# Shaping a nanobody against a STAS domain-containing protein

How can a binder cover greasy side chains while satisfying the polar groups between them? This site on a STAS domain-containing protein from Leptospiraceae poses that problem: its helices and loops mix leucine, isoleucine and methionine with serine, asparagine and positively charged residues. All structures and binding effects here are computed, not measured.

Target sequence: MEIKDLDYNIQYDEATKTVKFTGSIRLQNLPAYEPIKLFLRDVAKLCQGALLTMDFRELQFVNSSGITTLSMFIIDSRKSATYQIKIKGSLNVSWQSKSLSNFKKLWDQVVLEIS

Starting nanobody (VHH): QVQLVESGGGLVQPGGSLRLSCAASGFTFSEDYDALMGWFRQAPGQGLEAVAAILLSERFIYYADSVKGRFTISRDNSKNTLYLQMNSLRAEDTAVYYCAAMIFDLRRGGYSDSYWGQGTLVTVSS

Predicted complex (target, then binder):
Amino acid sequence: MEIKDLDYNIQYDEATKTVKFTGSIRLQNLPAYEPIKLFLRDVAKLCQGALLTMDFRELQFVNSSGITTLSMFIIDSRKSATYQIKIKGSLNVSWQSKSLSNFKKLWDQVVLEIS
Amino acid sequence: QVQLVESGGGLVQPGGSLRLSCAASGFTFSEDYDALMGWFRQAPGQGLEAVAAILLSERFIYYADSVKGRFTISRDNSKNTLYLQMNSLRAEDTAVYYCAAMIFDLRRGGYSDSYWGQGTLVTVSS
Repeated sequence: MEIKDLDYNIQYDEATKTVKFTGSIRLQNLPAYEPIKLFLRDVAKLCQGALLTMDFRELQFVNSSGITTLSMFIIDSRKSATYQIKIKGSLNVSWQSKSLSNFKKLWDQVVLEIS
Repeated sequence: QVQLVESGGGLVQPGGSLRLSCAASGFTFSEDYDALMGWFRQAPGQGLEAVAAILLSERFIYYADSVKGRFTISRDNSKNTLYLQMNSLRAEDTAVYYCAAMIFDLRRGGYSDSYWGQGTLVTVSS
């Protein structure tokens, strides 16, 4: 499963149960993020009883609507609690050091791996 | 420095209403900043639960299924204040309610920081 755009790519690998985000995501508003929201919901269905890895290490930029979309996904994931989430991040990407730790506040069972 | 101060908690009977307020200071909503603000609650012995949230630039509003139709999130920009109107309260709504904000510095092209209030206790009991 994949979303491909000029400025970013989101790809799910079933073998590793990993969603990898690459590039810069600057969609206009929350309605424009609906395809990404639905993509993540479909991925979650494939990860029932397993560990979903969300790899942000190559996501150089994401705007406020994007962080909102990701935050709501974590909140929804906690409510269902039918899979676990591991987040991979990079200390070299400026938005990630604070935003990724906030995801753990939204759901304390999220595993952070920031390097 | 951004600060969030909650108020409006207290004891109320089942079926009653309360309005929570979250006064924000230390920044002003402008074309340079956006905020995802919300209410979270923690009942005794439970983890944090998201109750309602709003993205200020887009008026996006989220509600937990357990509060839909009973709770309303709103804001007053002139007072820099977020509200949670809680109607038809039930015993299971008893919790400490926290205001939280994720602040985005649009000039830096992204996330700035996040802030949490100290909480206000809501007790729903006969």

Numbering is sequential along each chain and follows no antibody scheme. Substitutions are always in the binder, and each design is compared with the baseline, the best design so far.

## CDR3 and the target helices

Does M102T leave binding unchanged?

Prediction: Yes, about unchanged, and the baseline keeps methionine. In the binding loop CDR3, M102 rests against target I67 and N102. The shorter threonine only grazes N102, and binder Y111 loses contact with target K98, so these contacts seem dispensable here.

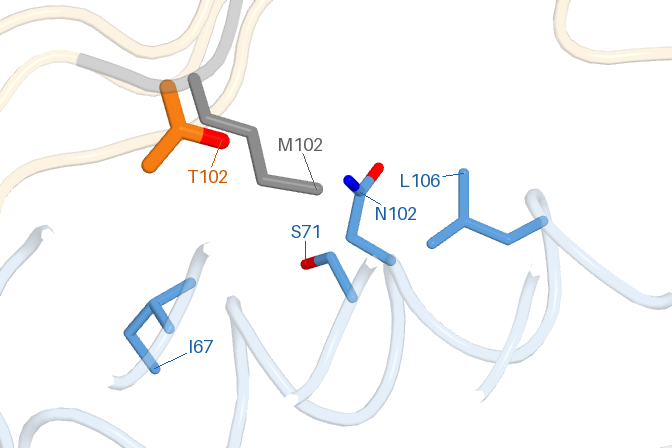
M102T with target I67, S71, N102 and L106; close-ups show the old side chain in gray, the new in orange and target residues in blue. Dashes in these pictures mark polar contacts in a single prediction; the text follows the consensus of the predictions, so the two can differ.

## CDR2 and target L30

How does predicted affinity change with L55I?

Prediction: It falls sharply, so leucine stays. L55 in CDR2 makes a nonpolar contact with target L30, whereas the isoleucine design cannot be placed reliably. These side chains are isomers, which suggests that shape matters here.

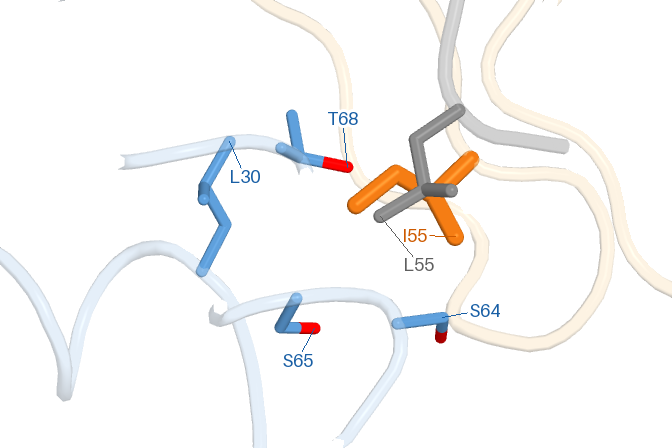
L55I with target L30, S64, S65 and T68.

If the baseline acquires L55T, which way would binding move?

Prediction: Far downward, most likely, and the baseline stands. No dependable binding arrangement emerges. Threonine branches near the backbone, like isoleucine, and is also smaller and more polar, so it probably cannot reproduce leucine's fit against target L30.

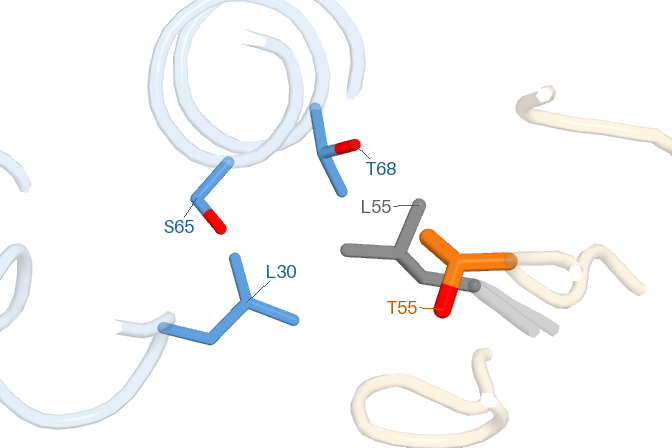
L55T with target L30, S65 and T68.

## CDR1 and CDR3

Does D34N leave binding unchanged?

Prediction: No, binding drops steeply, and aspartate stays. D34 in CDR1 hydrogen-bonds to target S64, while the asparagine design has no trustworthy placement. The lost charge may matter, but asparagine can also form hydrogen bonds, so this contact alone does not explain the drop.

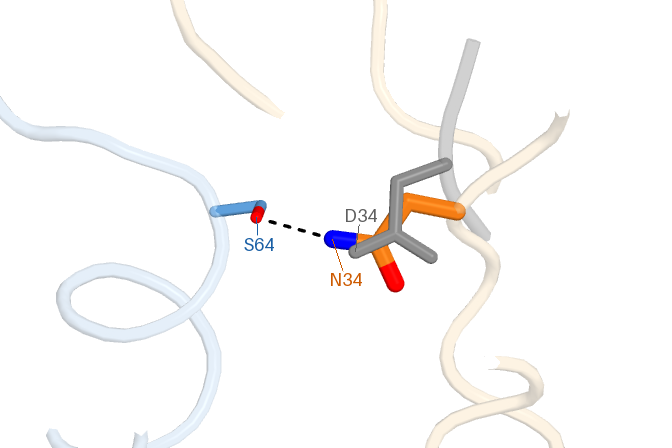
D34N with target S64.

What happens to predicted affinity with I103V?

Prediction: It holds roughly steady, and the substitution is not kept. Neither side chain at this CDR3 position touches the target consistently. The backbone of binder G110 gains hydrogen bonds to target V62 and S99, without evident benefit.

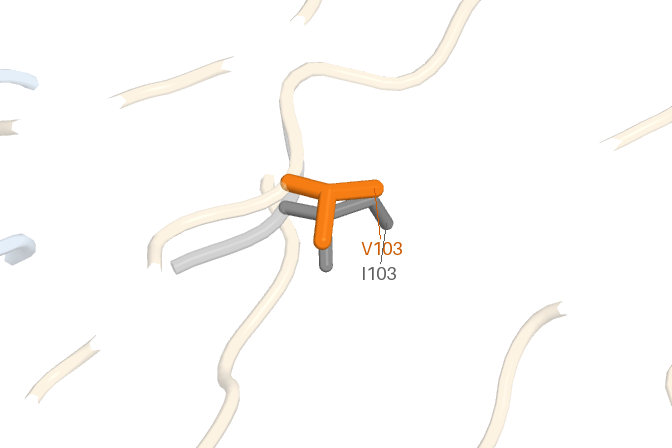
I103V, with no target residue near enough to draw.

Suppose the baseline takes L36Y: where would binding go?

Prediction: Most likely a long way down, so leucine remains. L36 in CDR1 lies against target T68, but with tyrosine the binder's position is uncertain. A larger, rigid ring may crowd this part of the helix.

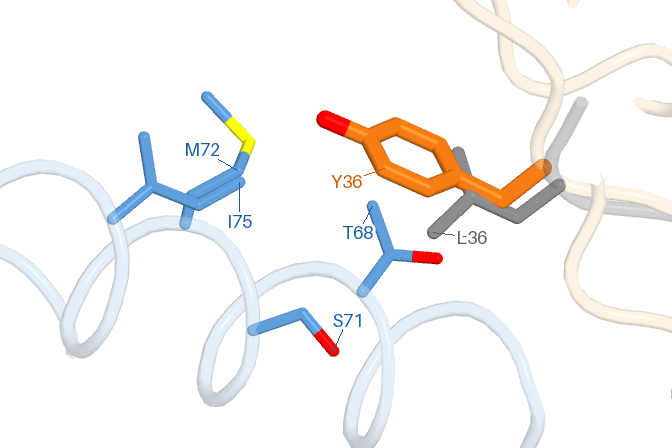
L36Y with target T68, S71, M72 and I75.

Is binding unchanged by S112H?

Prediction: No, binding goes up, and this design becomes the baseline. S112 in CDR3 has no lasting target contact. Histidine lies against target I67, S99 and N102, and its backbone hydrogen-bonds to the latter two. Its polar ring plausibly fills space that serine leaves empty on this mixed surface.

Elsewhere, binder G110 gains a backbone hydrogen bond with target V62, and binder M102 trades target N102 for L106. Binder F40 and Y62 lose their contacts with target L106 and I75, respectively.

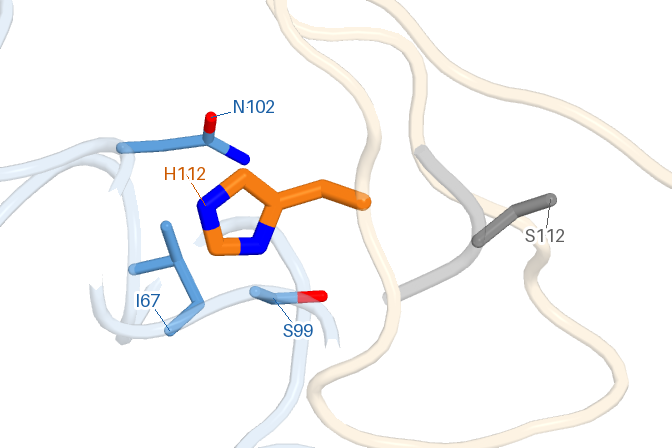
S112H with target I67, S99 and N102.

## Along the target helix that begins at S64

What change in predicted affinity results from Y62A/L106W?

Prediction: A large fall, and neither substitution is kept. Y62 in CDR2 leans on target M72, while the binder's own L106, in CDR3, just brushes target S64. The new design yields no reliable complex. Removing one ring could leave a gap and adding another could cause crowding, but the effects cannot be separated.

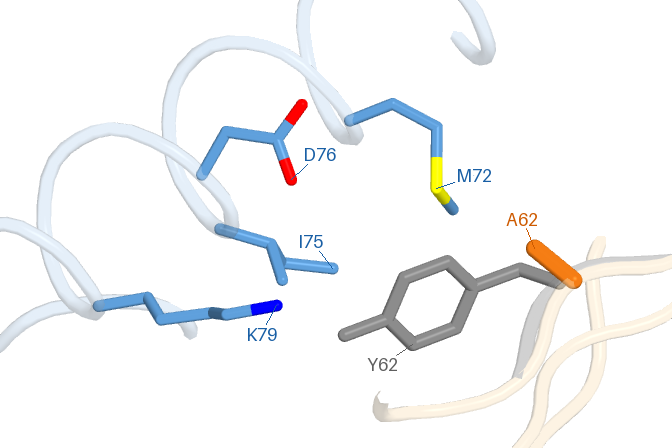
Y62A, laid onto the earlier design's pose, with target M72, I75, D76 and K79.

If the baseline acquires S30N/F104Q, which way would binding move?

Prediction: Upward, most likely, and both substitutions are carried forward. Binder position 30, in CDR1, makes no steady contact before or after. In CDR3, F104 lies against target S64 and I67, whereas glutamine meets N63 and hydrogen-bonds to both the backbone and side chain of S64. An amide plausibly suits this polar spot, though neither substitution is tested alone.

The binder also shifts. Its F40, L48 and L55 gain contacts with target L106, K105 and S64, respectively. Binder D34 loses its hydrogen bond to target S64, L55 leaves target T68, and M102 leaves target L106.

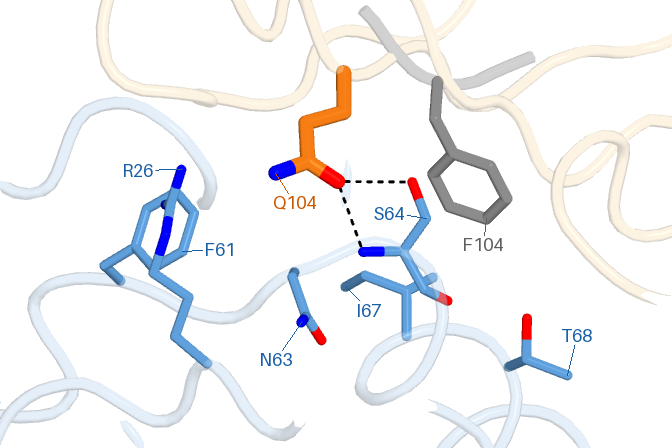
F104Q with target R26, F61, N63, S64, I67 and T68.

Does L55Y leave binding unchanged?

Prediction: No, binding falls heavily, and leucine stays. L55 touches target L30 and S64. Tyrosine instead meets target N29 and hydrogen-bonds to S65 and the backbone of L30, but the whole binder moves. Its D34 and L36 lose target S64 and T68, and its F40 swaps target L106 for L30, T68 and M72. The new hydrogen bonds apparently cannot make up for this rearrangement.

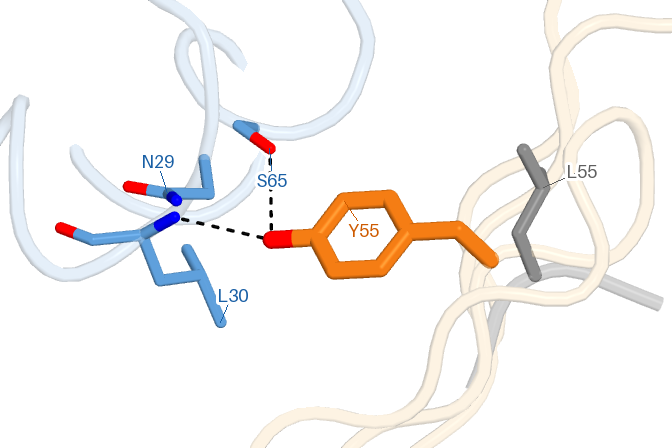
L55Y, with the old binder laid onto the new pose, beside target N29, L30 and S65.

## Around target I67 and the neighboring loop

How does predicted affinity respond to M102R?

Prediction: It falls sharply, so methionine remains. M102 sits against target I67, S99 and N102, while the arginine design cannot be positioned with confidence. Since threonine is tolerated in the starting design, the likely trouble is added bulk or a partly buried positive charge.

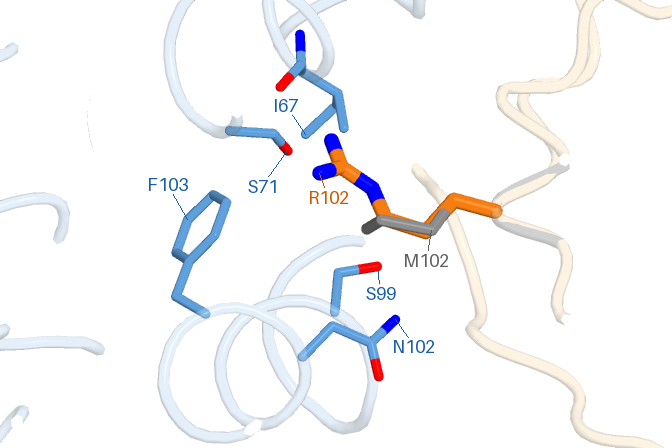
M102R, laid onto the earlier design's pose, with target I67, S71, S99, N102 and F103.

Were the baseline to take L55T/Q104L, where would binding go?

Prediction: Probably far down, and neither is adopted. The baseline's L55 contacts target L30 and S64, and its Q104 contacts N63 and hydrogen-bonds to S64. No convincing arrangement replaces this one. A leucine side chain cannot make those hydrogen bonds, but L55T alone is very damaging in the starting design, so the cost of Q104L is unknown.

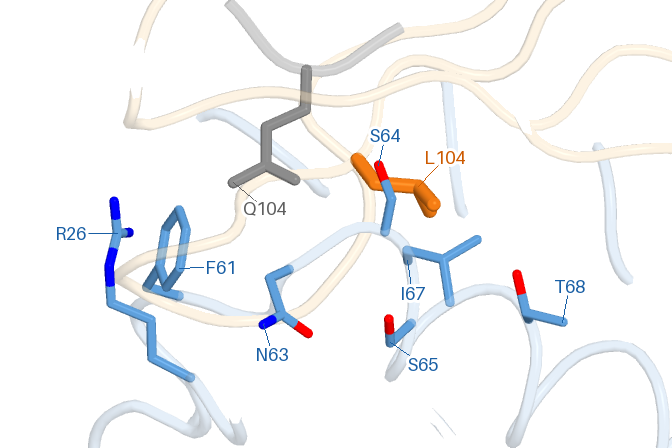
Q104L, laid onto the earlier design's pose, with target R26, F61, N63, S64, S65, I67 and T68.

Does L36Q/H112Y leave binding unchanged?

Prediction: No, binding drops greatly, and the baseline stands. L36 meets target T68, while H112 now touches target N63, S64, I67 and W95 and hydrogen-bonds to the backbone of V62. The new design's placement is unresolved. Polarity at 36, bulk at 112 or both could be responsible.

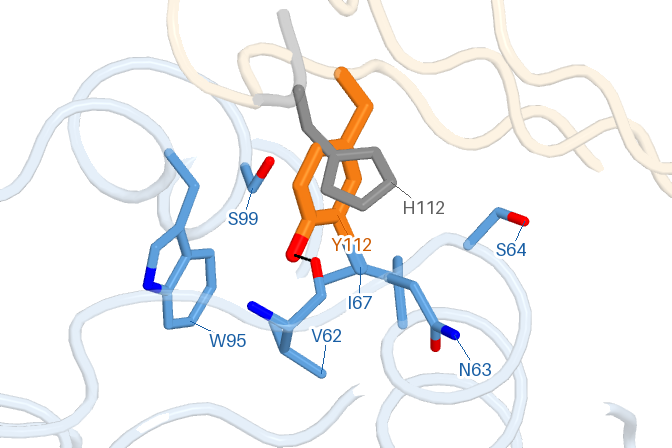
H112Y with target V62, N63, S64, I67, W95 and S99.

## Target R26 and the binder's ring contacts

What does G109D do to predicted affinity?

Prediction: It rises, and D109 joins the baseline. G109 in CDR3 only skims target R26 and F61. Aspartate forms a salt bridge with R26, so the gain probably comes from pairing opposite charges where glycine offers no side chain.

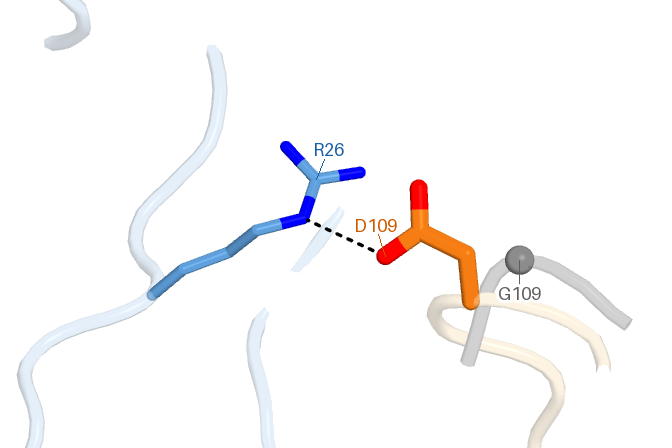
G109D with target R26.

If the baseline acquires Y62I/H112I, which way would binding move?

Prediction: Steeply downward, most likely, so neither is kept. At binder position 62, isoleucine retains target M72 but loses I75. At 112, it retains target F61 and W95 but loses V62 and N63, including the hydrogen bond to the V62 backbone. Both replacements seem to cover less surface than the rings do, and either could drive the fall.

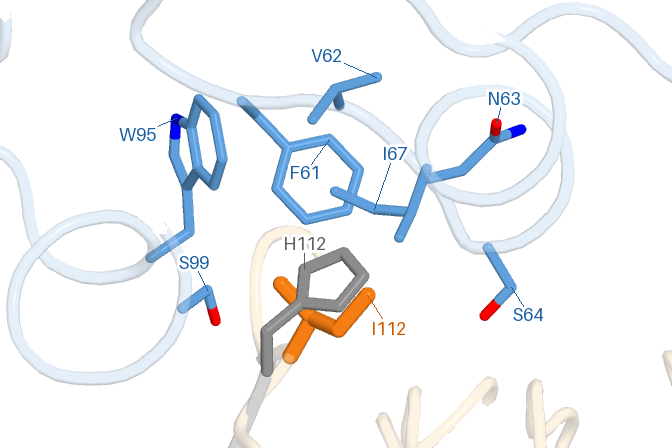
H112I with target F61, V62, N63, S64, I67, W95 and S99.

## The whole interface

The best design overall carries S30N/F104Q/G109D/S112H and is predicted to bind far better than the start, with a confidently modelled interface.

Final sequence: QVQLVESGGGLVQPGGSLRLSCAASGFTFNEDYDALMGWFRQAPGQGLEAVAAILLSERFIYYADSVKGRFTISRDNSKNTLYLQMNSLRAEDTAVYYCAAMIQDLRRDGYHDSYWGQGTLVTVSS

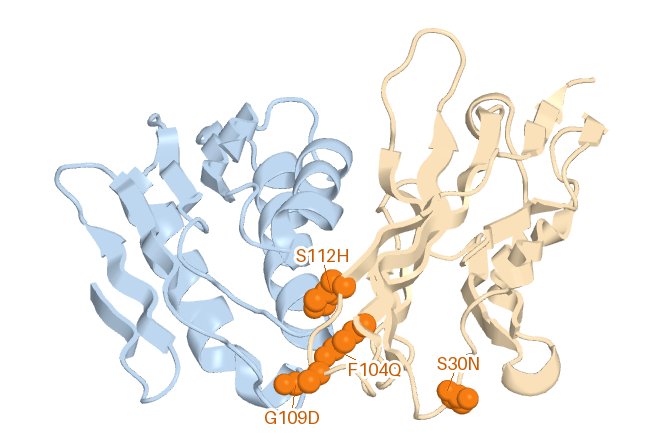
The final complex, with the target in pale blue, the binder in pale orange and the side chains of S30N/F104Q/G109D/S112H as orange spheres.

The predictions favor close-fitting leucines and aromatic rings over the target's nonpolar surface: binder L36 on target T68, L55 on L30, and F60 and Y62 around M72. For the polar and charged parts, they favor histidine at 112 beside the target V62 backbone, aspartate at 109 facing target R26, and aspartate at 34 beside target S64. Glutamine at 104 also appears to suit S64, although its gain comes together with S30N. Binder E58, D65, D113, S114 and W116 add modelled hydrogen bonds or salt bridges that no substitution tests.

Position 102 tolerates threonine and 103 tolerates valine, at least in the starting design. The predictions argue against arginine at 102, asparagine at 34, tyrosine at 36, and isoleucine, threonine or tyrosine at 55. Replacing Y62 or H112 also looks risky, though that evidence comes from paired substitutions.